# Side-chain recognition between a minibinder and a PadR family regulator

The starting design was a 68-residue helical minibinder set against a PadR family transcriptional regulator from a Gemmatimonadota bacterium.

Target sequence: MGREGYLGEFEQMLLLAAMRLEDEAYGAALMQELETRVGRAVSRGSVYVTLDRLEDKGWIASEISSSRPGRGERSRRIIRVTREGVAALKKSRGALLNLWDGLEDALDAR

Starting binder: DLEERIEAFASKYIDRIKALLASGEGTDGDFDAAFVEVFDNVSDEDDDFLQQNSTLVFRYLKREIRSQ

The predicted pose of the binder on its target:
């Protein structure tokens, strides 16, 4: 219906990063999480464009959160993965796992 | 007030976006590529604004350019 196709690789990475960061899932933190966990430099513009696309599809929602006391007093846009976003993640993961099934031996280094 | 701030922010970049789009067909993919190009290297202050408002900024830019 509104879940055309499967998530692209970068879309999956951003959704997963947002889920791991929970109430701290804002732009700079998302970029840092991806670079740390994946070892991949990410473009700032690509993050913003991809988040915009995910929000248009209803797979993320955002809200403005007040700064916590202490460091950094600015409001931040916090990204949350919606129920539909989680469903899209599960669908894409499941499809890949089905395709991987039975191929582990063939992919092992010899 | 937020709307005026979005418009003021977008006005700094709209001509560069238009120039990048002049060689394309104006598809959503063309906008995505232009946005990546323009917003990949912005000041820390502009990045702070984008972190909060990128969705509204992109919607404004698409709407404003397409209405021309």
């Amino acid at each position: 219906m509104g879940r055309e196709g499967y998530l692209g690789e970068f879309e999956q990475m951003l959704l997963l990063a947002a889920m791991r960061l929970e109430d701290e899932a804002y732009g700079a933190a998302l970029m840092q999480e991806l670079e740390t966990r994946v070892g991949r430099a990410v473009s700032r513009g690509s993050v913003y464009v991809t988040l915009d696309r995910l929000e248009d599809k209803g797979w993320i929602a955002s809200e403005i959160s007040s700064s916590r006391p202490g460091r950094g007093e600015r409001s931040r846009r916090i990204i949350r993965v919606t129920r539909e976003g989680v469903a899209a993640l599960k669908k894409s993961r499941g499809a890949l796992l089905n395709l991987w099934d039975g191929l582990e031996d063939a992919l092992d280094a010899r | 007030d937020l709307e005026e701030r979005i418009e003021a922010f977008a006005s700094k970049y709209i001509d560069r976006i238009k120039a990048l789009l002049a060689s394309g067909e104006g598809t959503d993919g063309d906008f995505d590529a232009a946005f990546v190009e323009v917003f990949d290297n912005v000041s820390d202050e502009d990045d702070d604004f984008l972190q909060q408002n990128s969705t509204l900024v992109f919607r404004y830019l698409k709407r404003e350019i397409r209405s021309q």

All structures and binding outcomes described here were computed, and none was measured.

The binder met the target with its second and third helices. On helix 2, D32, F35 and V36 gathered around target V49, while D40 hydrogen-bonded to the start of the target helix carrying that valine. On helix 3, L50, Q51, S54 and F58 surrounded target Y48. Salt bridges bordered this center, joining binder D32, D47, D48 and K62 to target R53, R44, R74 and D52, respectively.

Each candidate was made from the best design so far, and its mutations were carried forward only if it improved on that design.

## Candidate 1: F39L, D47E

Binder F39 only grazed target R44 and G45, while D47 formed a salt bridge with target R44 and a hydrogen bond with target Y48. With F39L and D47E, the binder's predicted hold on the target was essentially unchanged.

The leucine remained marginal, and the longer glutamate kept the salt bridge but lost the hydrogen bond. Small gains elsewhere, including a bridge from binder K62 to target D56, may have offset the loss. Neither mutation was kept.

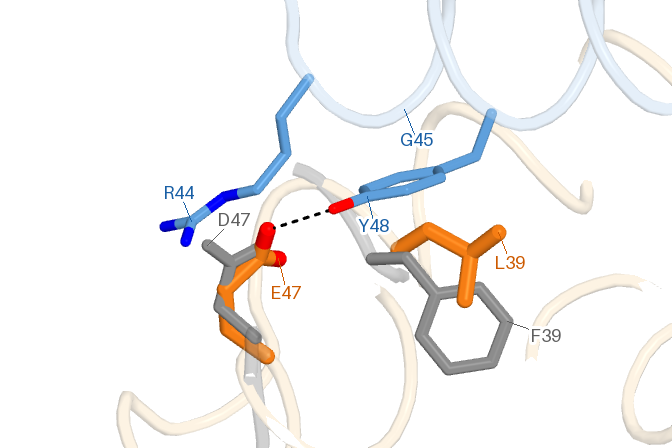
D47E and F39L beside target R44, G45 and Y48, with old side chains gray, new ones orange and target residues blue. Only one of the repeated predictions is pictured each time, with dashes for its possible hydrogen bonds; the discussion ignores those that don't recur across predictions.

## Candidate 2: F35Y, V42A, D47A, Q51K

Binder F35 rested on target V49 and Q51 on target Y48, while D47 and the backbone of V42 both engaged target R44. The prediction for these four mutations was a probable impairment.

Y35 scarcely reached the valine, both polar links to the arginine disappeared, and binder L50, S54 and F58 came off target Y48. Thinner packing around that tyrosine may explain the result, although no single mutation can be blamed.

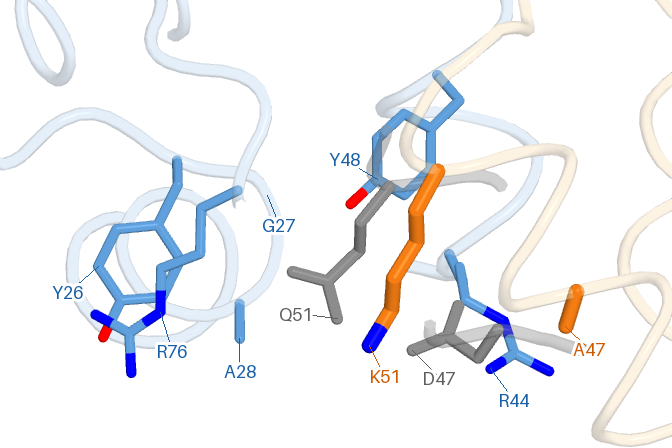
Q51K and D47A with target Y26, R44, Y48 and R76.

## Candidate 3: V42R, D47S, Q52R, F58Y

Binder V42 and D47 held target R44, Q52 bonded to the backbone of target S75, and F58 covered target Y48, V49 and D52. When binding was assessed, this variant was predicted to bind far less strongly than the starting design.

It could not be placed reliably, so its contacts are unknown. Adding two arginines and removing an acid plausibly suited the arginine-rich site poorly.

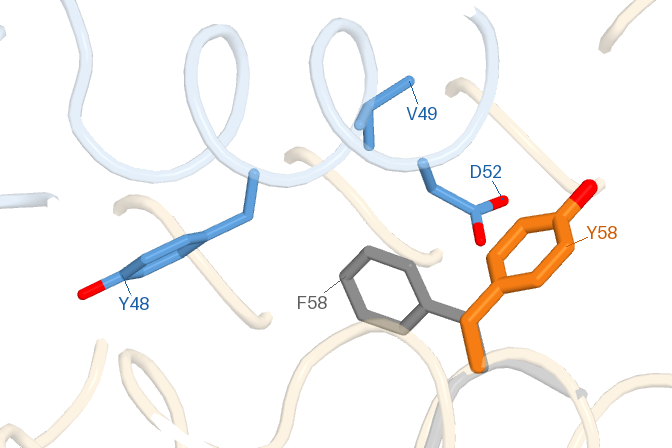
F58Y laid onto the earlier design's pose, with target Y48, V49 and D52.

## Candidate 4: D40L, D48H

Binder D40 hydrogen-bonded to target S43 and the backbone of target R44 and G45, and D48 paired with target R74. With D40L and D48H, computed binding came out far weaker than for the starting design.

No dependable arrangement emerged. Leucine cannot satisfy the exposed backbone amides at the start of a helix, and histidine lacks the charge to pair with arginine, so either could have contributed.

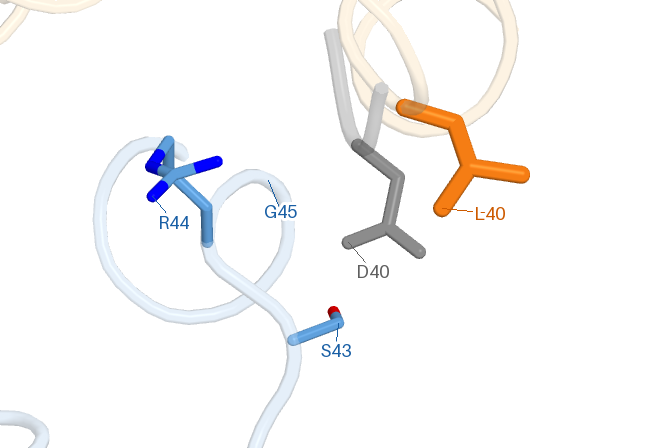
D40L beside target S43, R44 and G45.

## Candidate 5: D32Y, D47N, D48E, S54T

Binder D32, D47 and D48 bridged to target R53, R44 and R74, while S54 touched target Y48 and bonded to target R77. With these mutations, the modelled binder appeared to bind less tightly.

E48 preserved its salt bridge, but Y32 and N47 could not, and T54 kept only its packing. The new tyrosine lay against target R53 and bonded to target D52, which apparently did not make up for the combined changes.

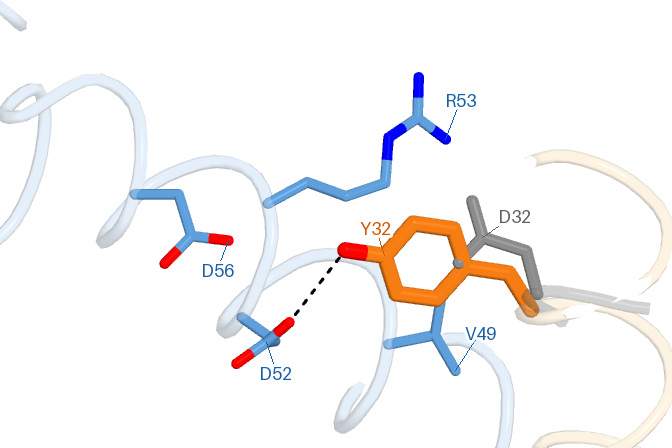
D32Y among target V49, D52, R53 and D56.

## Candidate 6: D32L, S54A

Binder D32 lay on target V49 while pairing with target R53, and S54 contacted target Y48 and R77. With D32L and S54A, the predicted hold loosened sharply.

The binder had no well-defined position. Losing the charge pair with target R53 is one plausible cause, though this candidate alone could not separate the two mutations.

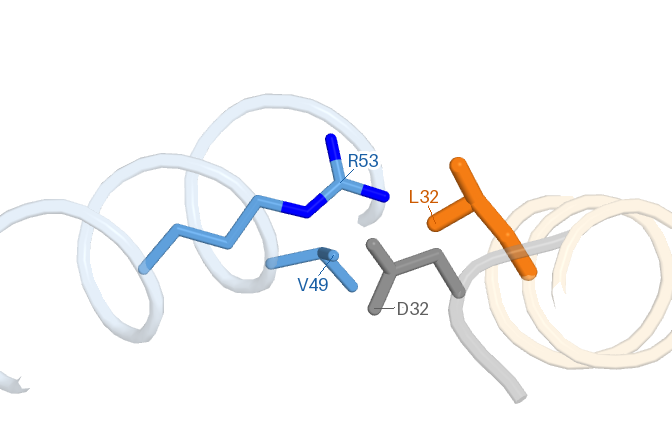
D32L beside target V49 and R53.

## Candidate 7: V42E, Q51L

Binder V42 bonded to target R44 through its backbone, and Q51 leaned on target Y48. In the prediction, V42E with Q51L was a probable wash.

E42 kept the bond, as a main-chain interaction allows, and L51 touched target G27 as well as Y48. Binder F39 gained contacts while Q52 and S54 lost some, perhaps an even exchange. The starting design remained the best so far.

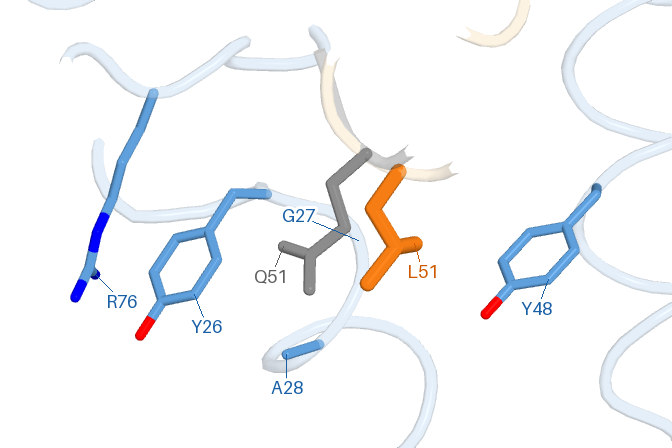
Q51L with target Y26, G27, A28, Y48 and R76.

## Candidate 8: D40S, Q51E

Binder D40 capped the target helix at S43, R44 and G45, whereas Q51 touched only target Y48. Assessed against the target, the variant was predicted to bind more strongly than the starting design.

S40 retained hydrogen bonds to target S43 and G45. E51 added salt bridges to target R74 and R76, packing against target Y26 and a bond to the backbone of target G27. Placing an acid near these arginines seems the likelier source of the gain, although it was not tested alone. Both mutations were carried forward.

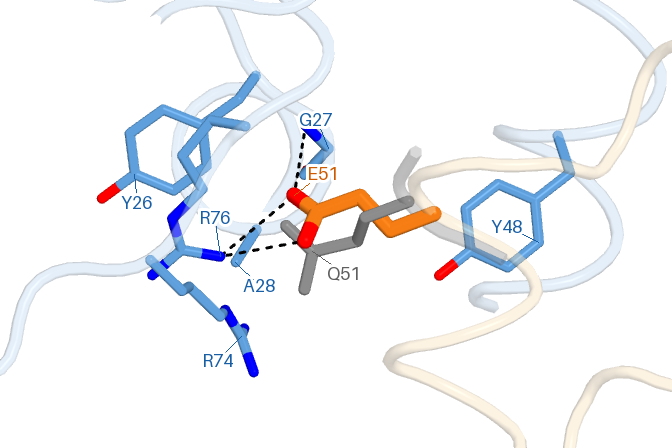
Q51E with target Y26, G27, Y48, R74 and R76.

## Candidate 9: D28E, F35Y, L50V, E51Q

Binder D28 brushed target R53, F35 met target V49, L50 met target Y48, and E51 paired with target R74 and R76. With all four replaced, predicted binding came out much weaker than for the best design so far.

The complex was too uncertain to read. Neutralizing position 51 would remove its salt bridges, and the changes at 35 and 50 may also have disturbed the central packing.

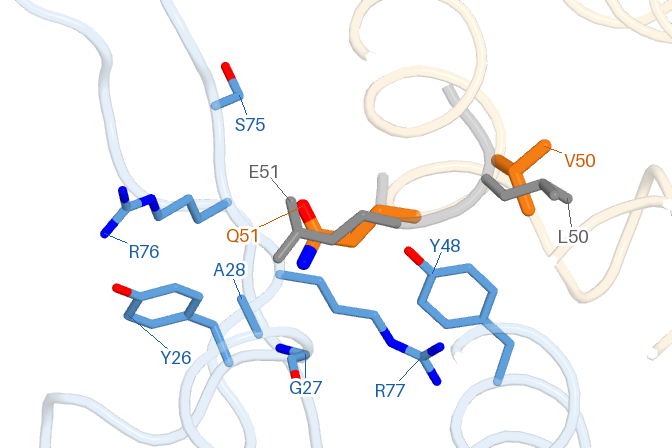
E51Q and L50V near target Y26, G27, Y48 and R76.

## Candidate 10: D28Y, S54E

Binder D28 sat at the fringe near target R53, while S54 lay against target Y48 and bonded to target R77. With D28Y and S54E, the modelled binder appeared to bind far less tightly.

No trustworthy structure resulted. Although an arginine was nearby, glutamate may have been too large for the space beside the tyrosine, or been repelled by target D52. An effect of D28Y cannot be excluded.

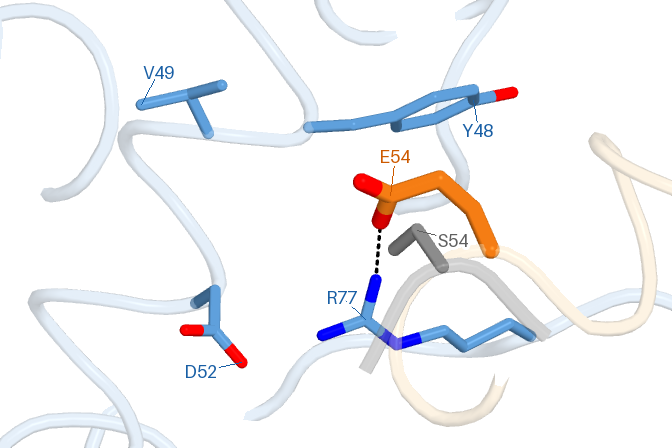
S54E among target Y48, V49, D52 and R77.

## Candidate 11: D48K, E51R

Binder D48 and E51 both paired with target R74, and E51 also reached target R76. With both charges reversed, the predicted hold on the target loosened.

K48 made no lasting contact, and R51 kept only its packing on target Y48. The lost salt bridges suggest that this target loop prefers acidic partners.

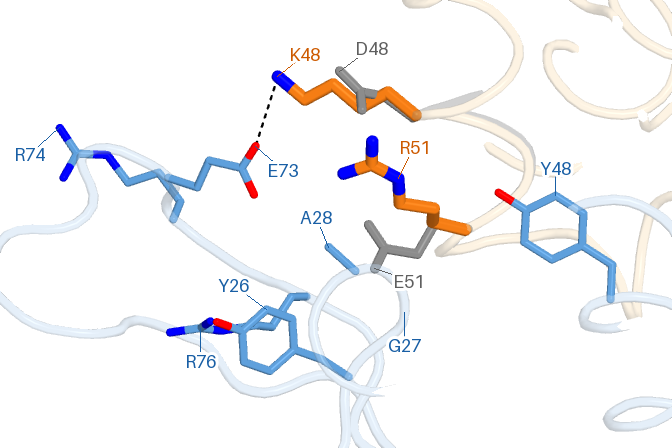
E51R and D48K with target Y26, Y48, E73, R74 and R76.

## Candidate 12: G29Y, D32L

Binder G29 lay just within reach of target R53, the salt-bridge partner of D32. The computed verdict on G29Y with D32L was a probable impairment, and a large one.

L32 still rested on target V49 but lost the bridge, and Y29 found no stable partner. As in the earlier replacements of D32, the missing acid offers a likely explanation, though it was never removed in isolation.

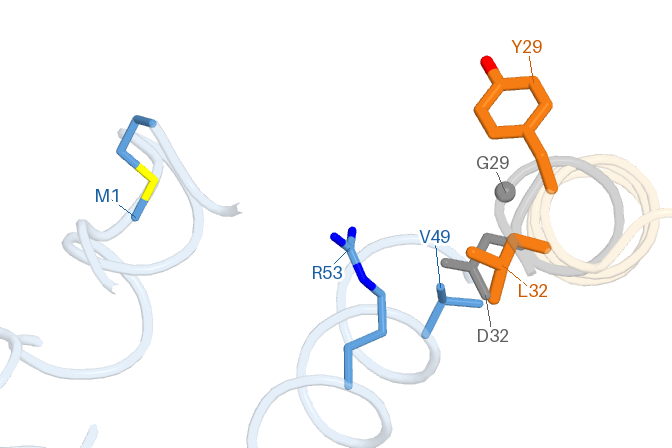
D32L and G29Y with target M1, V49 and R53.

## Candidate 13: V36A, S40D

Binder V36 fitted against target G45 and V49, and S40 bonded to target S43 and G45. On assessment, the variant was expected to bind less strongly than the best design so far.

A36 touched only target S46, and the restored aspartate met target S43 without recovering its original hydrogen bonds. Shrinking the valine may have changed how helix 2 was seated, leaving the aspartate poorly aligned.

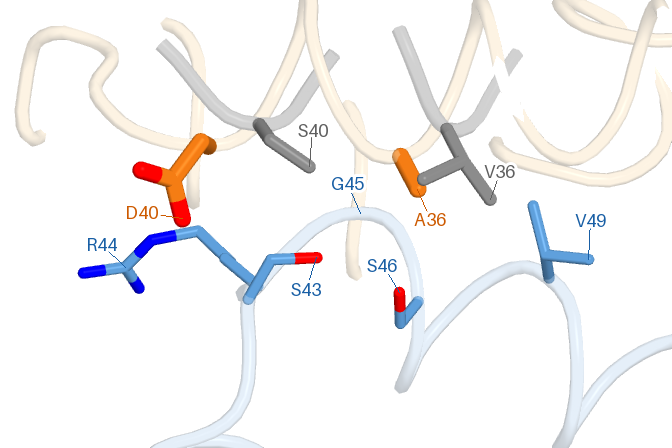
V36A and S40D beside target S43, R44, G45, S46 and V49.

## Candidate 14: S54I, F58K

Binder S54 and F58 both lay on target Y48, with the phenyl ring extending over target V49 and D52. With S54I and F58K, computed binding came out far weaker than for the best design so far.

The prediction settled on no clear binding mode. Lysine would put a charge where an aromatic ring had covered nonpolar surface, and branched isoleucine may have crowded the tyrosine.

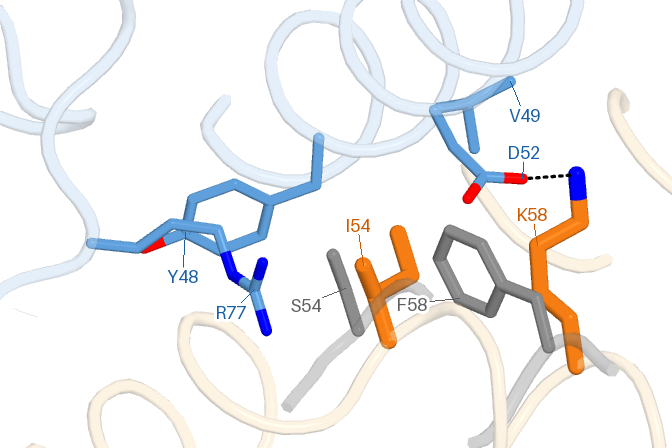
S54I and F58K with target Y48, V49, D52 and R77.

## Candidate 15: S54A, T55S

Binder S54 touched target Y48 and bonded to target R77, while T55 in this design bonded to target D52. With S54A and T55S, the modelled binder appeared to bind more tightly.

A54 kept the packing without the hydrogen bond, and S55 still bonded to target D52. New contacts joined binder D47, E51 and Q52 to target Y48, A28 and R77, respectively, suggesting that smaller side chains let helix 3 settle closer. Both mutations were kept. The tolerance of alanine here also points toward D32L as the liability in candidate 6.

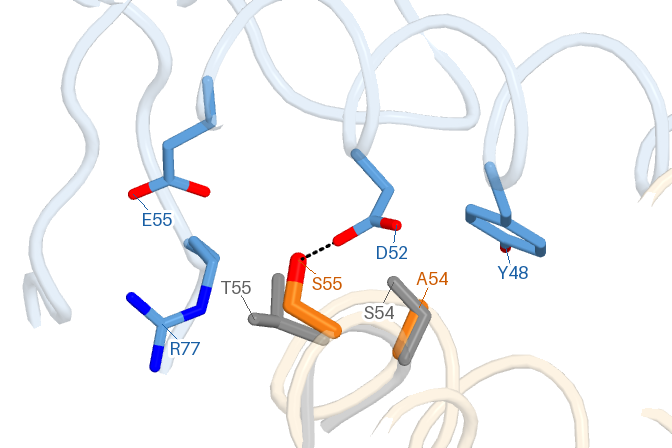
T55S and S54A with target Y48, D52, E55 and R77.

## Candidate 16: S55N, F58W

Binder S55 bonded to target D52, and F58 spanned target Y48, V49 and D52. With S55N and F58W, the predicted hold loosened greatly.

No credible placement was found. Both mutations preserved chemical class while adding bulk, which suggests that this face of helix 3 had little spare room.

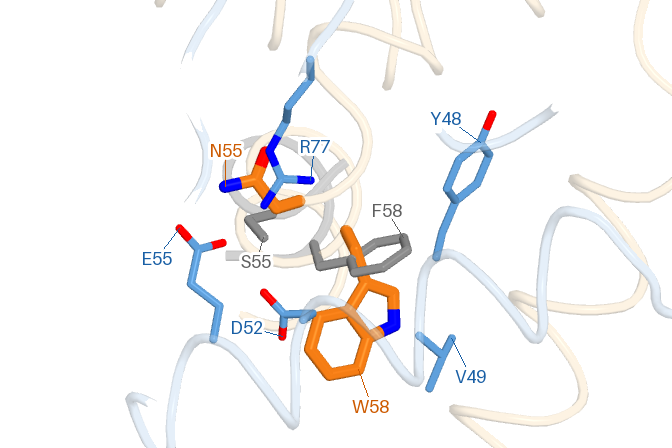
F58W and S55N with target Y48, V49, D52, E55 and R77.

## Candidate 17: D47S, S55D

Binder D47 paired with target R44 and bonded to target Y48, while S55 bonded to target D52. For D47S with S55D, the prediction was a probable severe impairment.

S47 retained a hydrogen bond to the arginine, but D55 hardly contacted the target, and binder S40 and Q52 each lost a hydrogen bond. Repulsion between the new aspartate and target D52 is a reasonable inference, with the share of D47S unresolved.

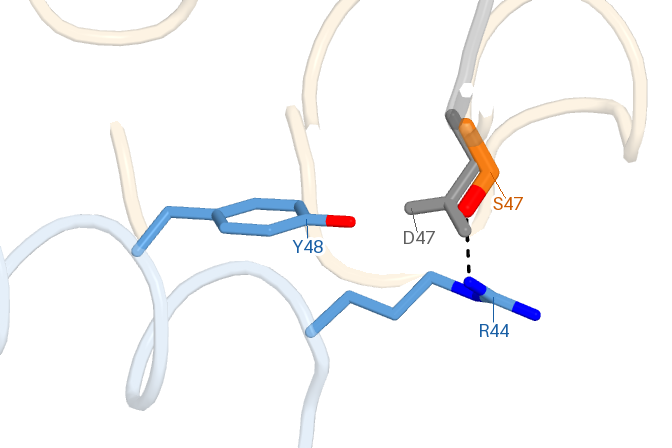
D47S beside target R44 and Y48.

## Candidate 18: G26L, S43D, D47L, Q52L

The binder's loop residues G26 and S43 had no persistent target contact. Binder D47 engaged target R44 and Y48, and Q52 met target I64, S75 and R77. When assessed, the variant was predicted to bind more strongly than the best design so far.

L52 spread across target I64, S75, R76 and R77 and kept its backbone hydrogen bond. L47 lay against target R44 without a salt bridge, the loop residues still made no steady contact, and binder F35 and E51 lost some contacts. Nonpolar packing, which arginine's long stem can support, may have outweighed these losses, although the contacts cannot apportion credit. All four mutations were kept.

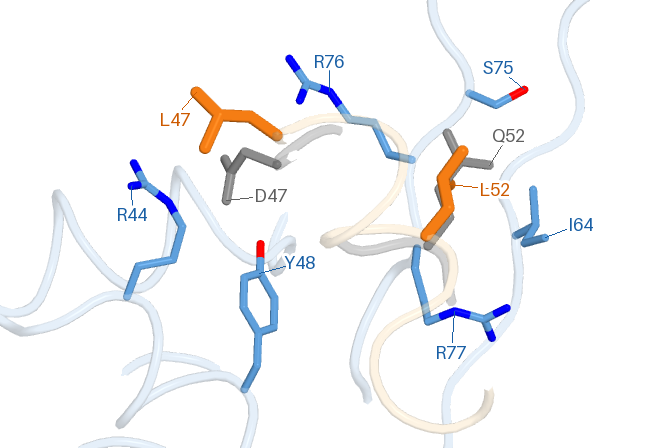
Q52L and D47L with target R44, Y48, I64, S75, R76 and R77.

## The final design

Candidate 18 was the best overall and was predicted to bind far better than the start. It carried G26L, D40S, S43D, D47L, Q51E, Q52L, S54A and T55S.

Final binder: DLEERIEAFASKYIDRIKALLASGELTDGDFDAAFVEVFSNVDDEDLDFLELNASLVFRYLKREIRSQ

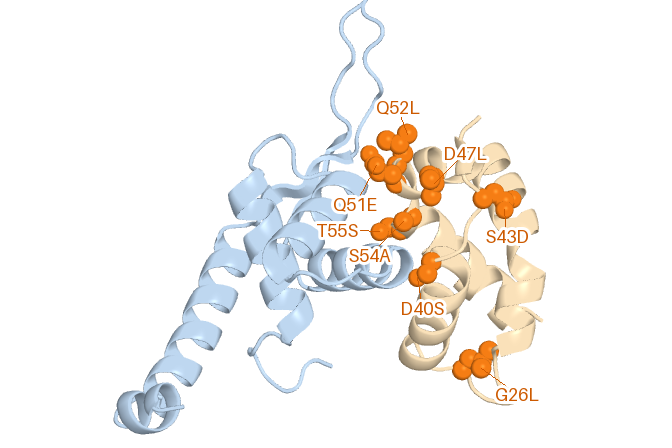
The final complex, with the target pale blue, the binder pale orange and side chains that differ from the start as orange spheres.

## What this target wants from a binder

The predictions favor a closely fitted nonpolar center over target Y48 and V49, supplied by binder V36, L50, A54 and F58. Binder positions 54 and 55 did best when small, with serine at 55 bonding to target D52. Around the center, they favor acids at binder positions 32, 48 and 51, facing target R53, R74 and R76, and a small hydrogen-bonding residue at 40. Not every arginine needed an acid: leucines at binder positions 47 and 52 lay against target R44 and the region around target I64 and R77.

The predictions disfavor positive charges facing the target's arginines, loss of the acid at binder position 32, leucine at 40, extra bulk at 54, an acid at 55 and replacement of F58. Because mutations always came in groups, each of these preferences remains an inference.